User: What surface of the Drosophila melanogaster ferritin light chain does this minibinder cover?

Target, ferritin-like diiron domain: FAGIDHIEPEIQSYINANLAKSYDYLLLATHFNSYQKNRPGFQKLYQGLSDRSFEDSIALIKQVTRRGGIVDFNTRHESSGSVSTKRGTLEVDELHSLALALDTEKQLATGATHVHSRATHATDAERDPELAHYFEENFLGKQAESVRKLSGYANDLAKLM

Starting binder: NDVVKKIIESVEYWLRRLRRYLKDVEESEEKSEDTIKFIRRLIEGKEKELEEYQRELAELEAQ

The two are predicted to dock like this:
Amino acid sequence: FAGIDHIEPEIQSYINANLAKSYDYLLLATHFNSYQKNRPGFQKLYQGLSDRSFEDSIALIKQVTRRGGIVDFNTRHESSGSVSTKRGTLEVDELHSLALALDTEKQLATGATHVHSRATHATDAERDPELAHYFEENFLGKQAESVRKLSGYANDLAKLM
Amino acid sequence: NDVVKKIIESVEYWLRRLRRYLKDVEESEEKSEDTIKFIRRLIEGKEKELEEYQRELAELEAQ
Repeated sequence: FAGIDHIEPEIQSYINANLAKSYDYLLLATHFNSYQKNRPGFQKLYQGLSDRSFEDSIALIKQVTRRGGIVDFNTRHESSGSVSTKRGTLEVDELHSLALALDTEKQLATGATHVHSRATHATDAERDPELAHYFEENFLGKQAESVRKLSGYANDLAKLM
Repeated sequence: NDVVKKIIESVEYWLRRLRRYLKDVEESEEKSEDTIKFIRRLIEGKEKELEEYQRELAELEAQ
């Protein structure tokens, strides 16, 4: 009961990161769907990543509220995420977009690991085995897979260029 | 220019996602006032950004 309250700032930060990522991927999808670029494969890739990150954020919010967690969402601002207005993101080519996406997914994988570590290794009052299991089942593997896939796409594209 | 238009499209899509989610939370029997406040803050922030981009687009088109 007390465990979720202890790590809520880190969960909130991870939620905010996923929301910011979802927005950044939407910008990339729009960029590659533009008339000048017209890259349907990349548009579909980034739209999918955007949708997934948004759904992940929603799922986390539901997990916190389902357990009766009360957080001061007023102390969490999108501005603390700092990545929502990257005009430079809309000028990258295909290979650079994959590098940006790969860096983003690595950062989220690190964030998921951090939440998991706090839920697992904190003091008894701060430990949260249910949250640790939730992240094991829903985030850690998925983030690692996303990193592997994007790395493969970047490598494949570099060979064609 | 085209970059600003793309940003506006993305922000408008983002806002539609958030507004739909907000509606779902408000209609839920287990609605959370904290969640409602959080989503509303996100919407307000993006609405403000949208206004800034729309002004920028209007300035560019006036040239």

Advisor: Its two helices cover a mostly helical surface that includes target Leu19, Tyr23, Leu26 and Phe54, along with polar residues and nearby loops. All structures and binding outcomes here are computational predictions, not measurements.

User: What do the binder edits T35F, F38Y and K46A do?

Advisor: Predicted binding is far weaker. Originally, binder Phe38 rests against target Leu19, Ile61 and Phe73, Lys46 meets target Tyr23, and Thr35 grazes the surface. Extra bulk or a hydroxyl may suit that greasy patch poorly, but there is no reliable pose to check. The starting design remains the current lead.

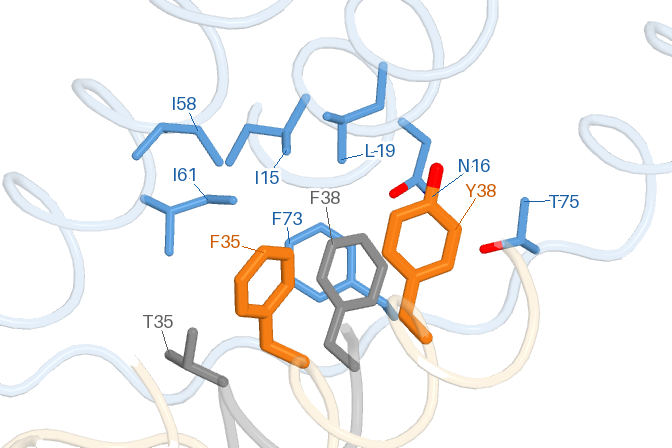
F38Y and T35F near target Leu19, Ile61 and Phe73, with old side chains gray, new ones orange and target residues blue. Only one of the repeated predictions is pictured each time, with dashes for its possible hydrogen bonds; the text goes by what most predictions agree on, which may be fewer bonds.

User: What about W14H, D34I and K37N?

Advisor: Predicted binding is about the same, so the edits are dropped. Binder His14 retains target Tyr23 and Phe54, trading Leu19 and Ser22 for a possibly compensating hydrogen bond to Glu78. Binder Ile34 meets target Ile70, while position 37 has no lasting contact either way.

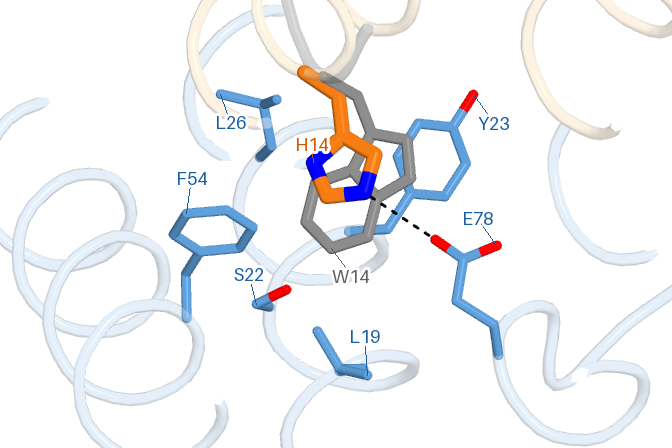
W14H beside target Tyr23, Phe54 and Glu78.

User: And K46H alone?

Advisor: This design has stronger predicted binding and becomes the current lead. Histidine lies against target Tyr23 as lysine did, and binder Glu49 now hydrogen-bonds to that tyrosine. That may help, although contacts disappear elsewhere.

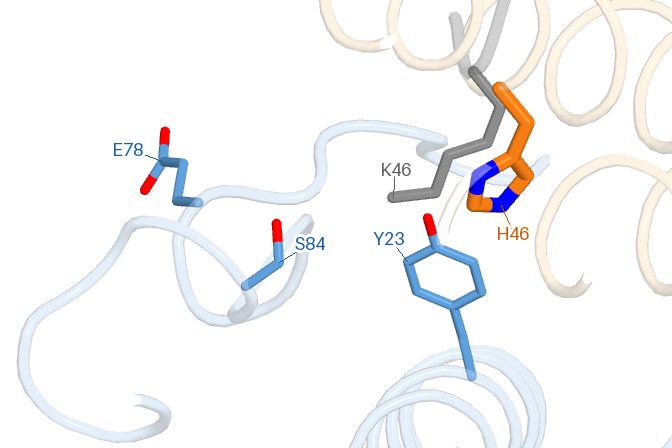
K46H near target Tyr23, Glu78 and Ser84.

User: How do K6N, S10N and W14G fare?

Advisor: They weaken predicted binding and are not kept. Glycine removes the binder ring that covered target Ser22, Tyr23, Leu26 and Phe54. Binder Asn10 lacks serine's hydrogen bond to target Thr30, position 6 still only brushes the surface, and the binder shifts. Losing the ring is a plausible cause, but is not isolated.

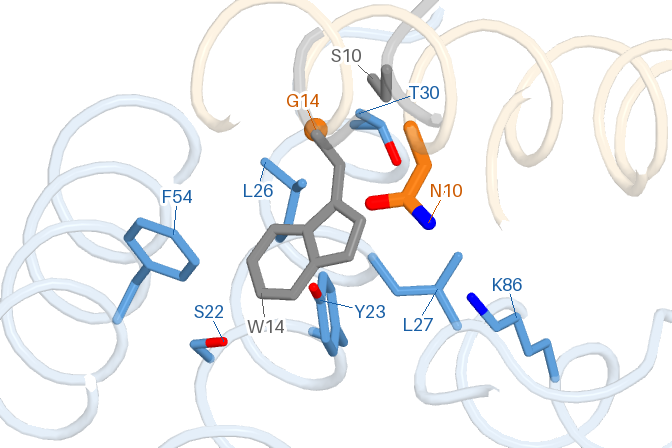
S10N and W14G near target Tyr23, Leu26, Thr30 and Phe54.

User: What happens with W14F and R17K?

Advisor: Predicted binding is much weaker, so the current lead stands. Binder Trp14 and Arg17 both contacted target Phe54, and the arginine formed a salt bridge with target Asp51. A smaller ring and shorter cation may not reproduce that fit, though the new pose is too uncertain to tell.

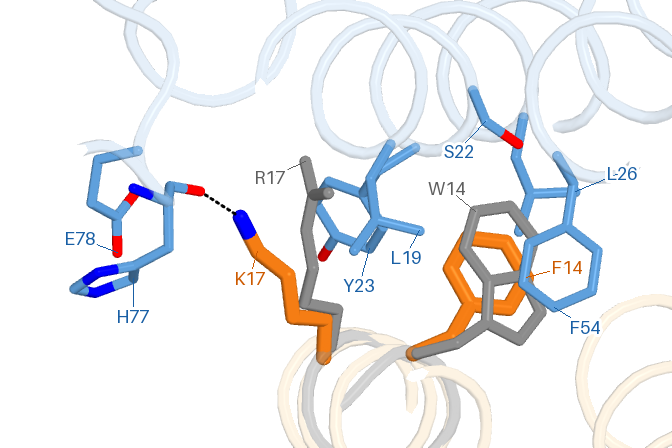
W14F and R17K near target Tyr23 and Phe54, with the old binder overlaid on the new pose.

User: And Y13R with Y21W?

Advisor: Predicted binding is far stronger, making this the current lead. Binder Arg13 keeps tyrosine's contact with target Leu26 and adds hydrogen bonds to Thr30 and Gln47. Binder Trp21 extends from target Ile58 onto Phe54 and Ile61. Both polar reach and broader hydrophobic cover could contribute.

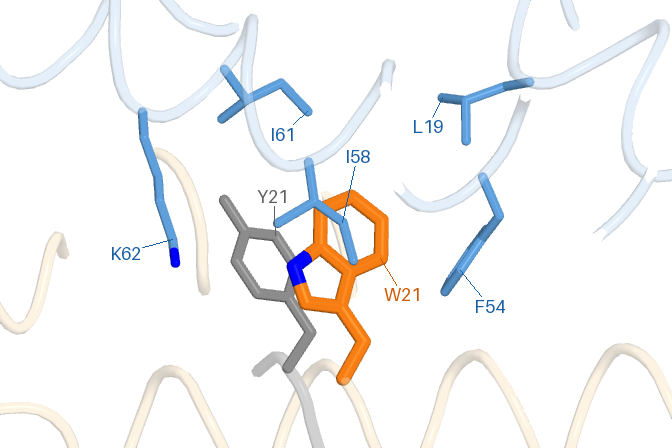
Y21W beside target Phe54, Ile58 and Ile61.

User: What do I7K, S10A and E49Q change?

Advisor: Little changes in predicted binding, and the current lead stays. Binder Lys7 exchanges packing against target Lys86 and Leu90 for a hydrogen bond to the Gly88 backbone. Binder Ala10 loses the bond to target Thr30, while Gln49 swaps a salt bridge with target Lys86 for a bond to Tyr23. These trades may cancel.

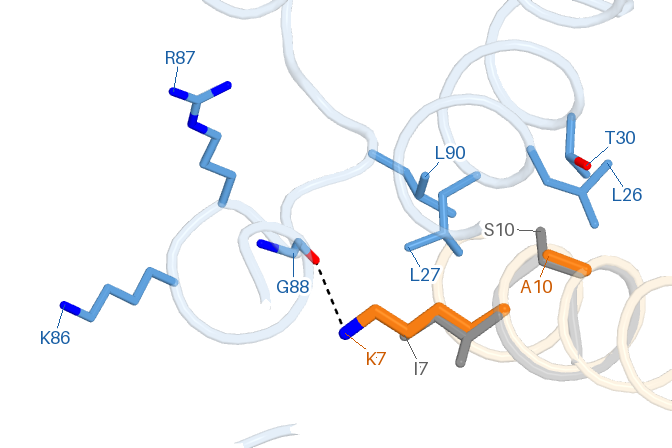
S10A and I7K near target Thr30, Gly88 and Leu90.

User: How about E56Y?

Advisor: Predicted binding holds level, so the binder keeps Glu56. Tyrosine replaces its salt bridge to target Arg87 with packing and a hydrogen bond, apparently an even exchange.

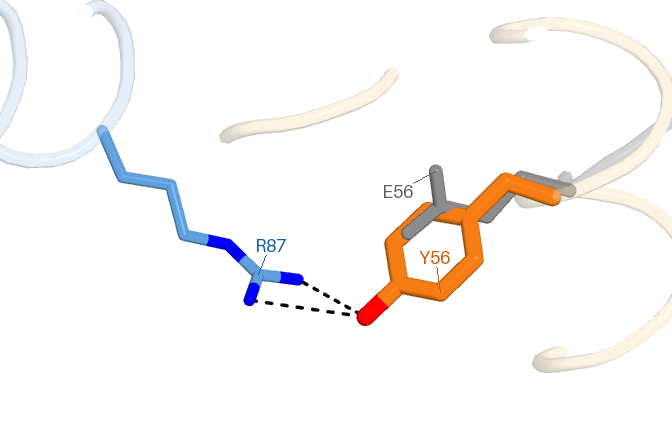
E56Y beside target Arg87.

User: And R13G with R41H?

Advisor: The pair leaves predicted binding similar and is set aside. Binder Gly13 gives up the bonds to target Thr30 and Gln47. Binder His41 packs and hydrogen-bonds with target His77, where arginine only skimmed Asn74. Either that compensates, or binder Arg13 matters less than its contacts suggest.

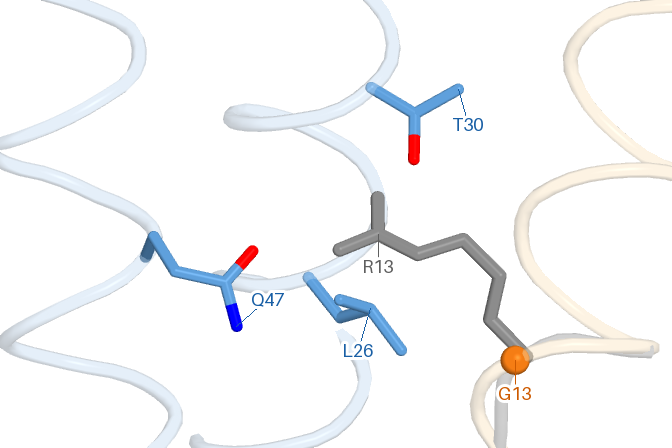
R13G near target Leu26, Thr30 and Gln47.

User: What does W14L do?

Advisor: Predicted binding is slightly weaker, so the binder retains Trp14. Leucine still meets target Tyr23 but misses Ser22, Leu26 and Phe54, suggesting that a broad ring spans this patch better.

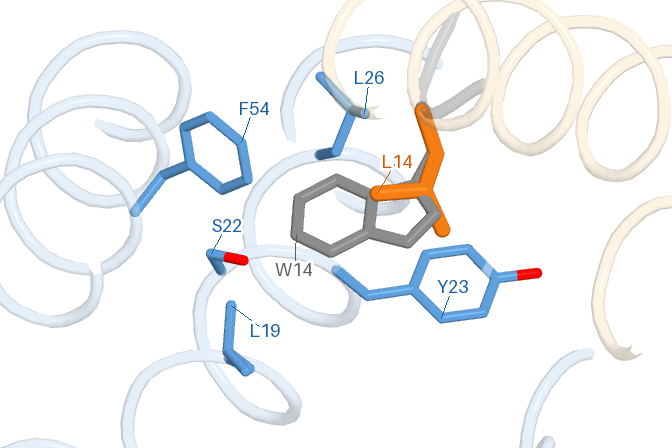
W14L among target Ser22, Tyr23, Leu26 and Phe54.

User: What about V3L, L18Y and Y53D?

Advisor: Much weaker binding is predicted, and none is carried forward. Binder Leu3 still contacts target Arg87 and Leu90. Binder Tyr18 spreads from target Phe54 onto Leu19 and Tyr23, perhaps crowding binder Trp14, which loses much of its packing. Binder Asp53 largely abandons tyrosine's contacts with target Val83 and Lys86. No single edit can be blamed.

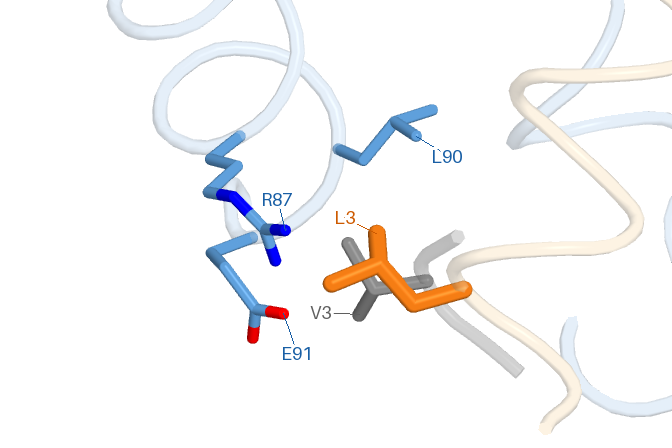
V3L near target Arg87, Leu90 and Glu91.

User: How do K6T, K37R and H46K fare?

Advisor: Predicted binding is stronger, and this design becomes the current lead. Binder Thr6 replaces lysine's hydrogen bond to target His31 with packing against Thr30, His31 and Leu90. Binder His46 no longer had a stable contact, and Lys46 regains target Tyr23, while position 37 stays unengaged. The added packing at either site may explain the gain.

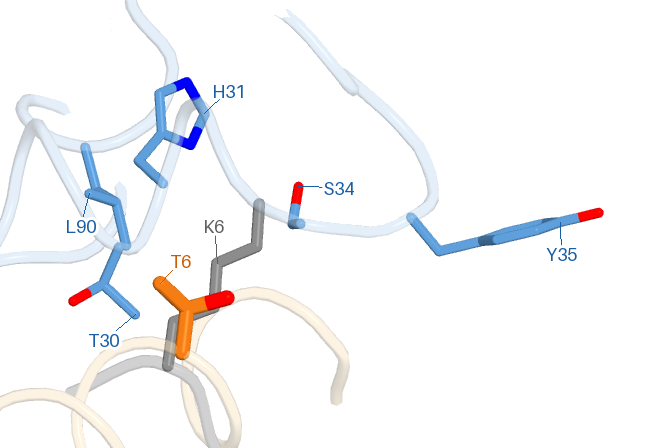
K6T beside target Thr30, His31 and Leu90.

User: And D2L?

Advisor: Predicted binding is essentially unchanged, so the binder keeps Asp2. Leucine leans on target Gln36 where aspartate hydrogen-bonded to it, and either seems acceptable.

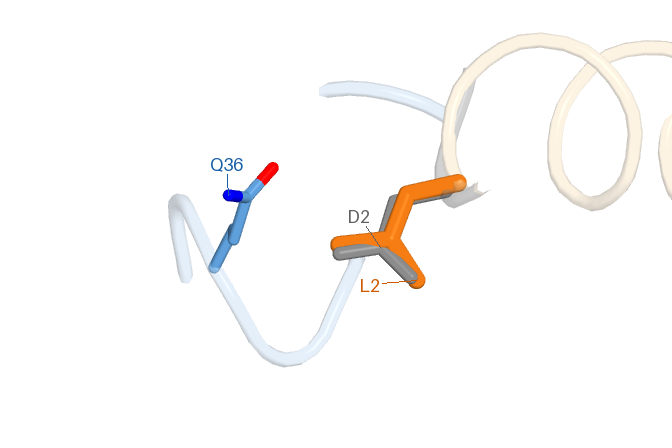
D2L beside target Gln36.

User: What happens with V3A, S10A and R41E?

Advisor: The design roughly matches the current lead in predicted binding and does not replace it. Binder Ala3 loses most of valine's packing, and Ala10 touches target Thr30 without a hydrogen bond. Reversing the charge at binder position 41 moves its salt bridge from target Asp72 to Arg76, which may explain why either charge fits.

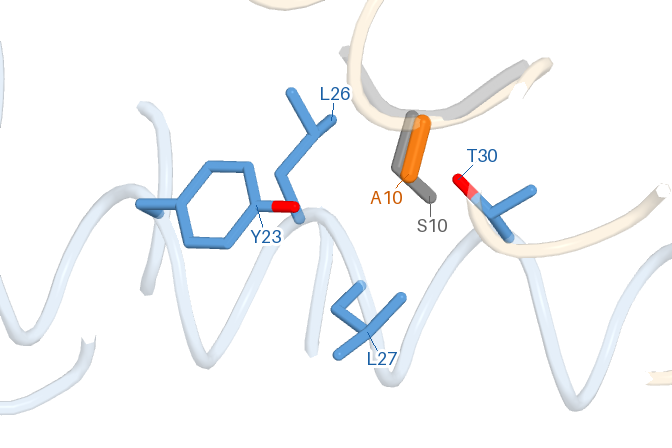
S10A near target Leu27 and Thr30.

User: Which design is best overall?

Advisor: The one carrying K6T, Y13R, Y21W and K37R, whose predicted binding is far stronger than the starting design's.

Its sequence: NDVVKTIIESVERWLRRLRRWLKDVEESEEKSEDTIRFIRRLIEGKEKELEEYQRELAELEAQ

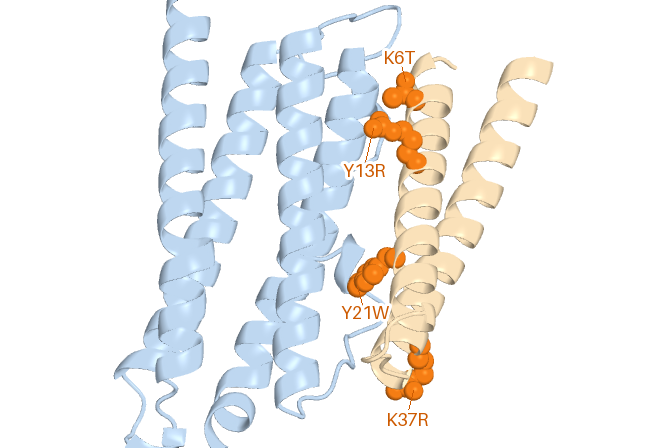
The final complex, with the target pale blue, the binder pale orange and side chains that differ from the start as orange spheres.

User: What does this target want from a binder?

Advisor: The predictions favor broad hydrophobic cover: binder Trp14 across target Tyr23, Leu26 and Phe54, binder Trp21 over target Phe54, Ile58 and Ile61, and binder Phe38 against target Leu19 and Phe73. Around these, they favor binder Arg17 paired with target Asp51, compact Thr6 beside target His31, and possibly Arg13 reaching target Thr30 and Gln47. Most of this evidence comes from combined edits.

Binder positions 2, 41 and 56 appear tolerant, position 10 accepts serine or alanine, and the choice of lysine or histidine at 46 may depend on context. The predictions disfavor replacing binder Trp14 with leucine, mildly, or with glycine or phenylalanine in the combinations seen, although a design with histidine holds level. They also argue against the combinations that disturb binder Arg17, Phe38, or Leu18 and Tyr53, even through substitutions that look conservative.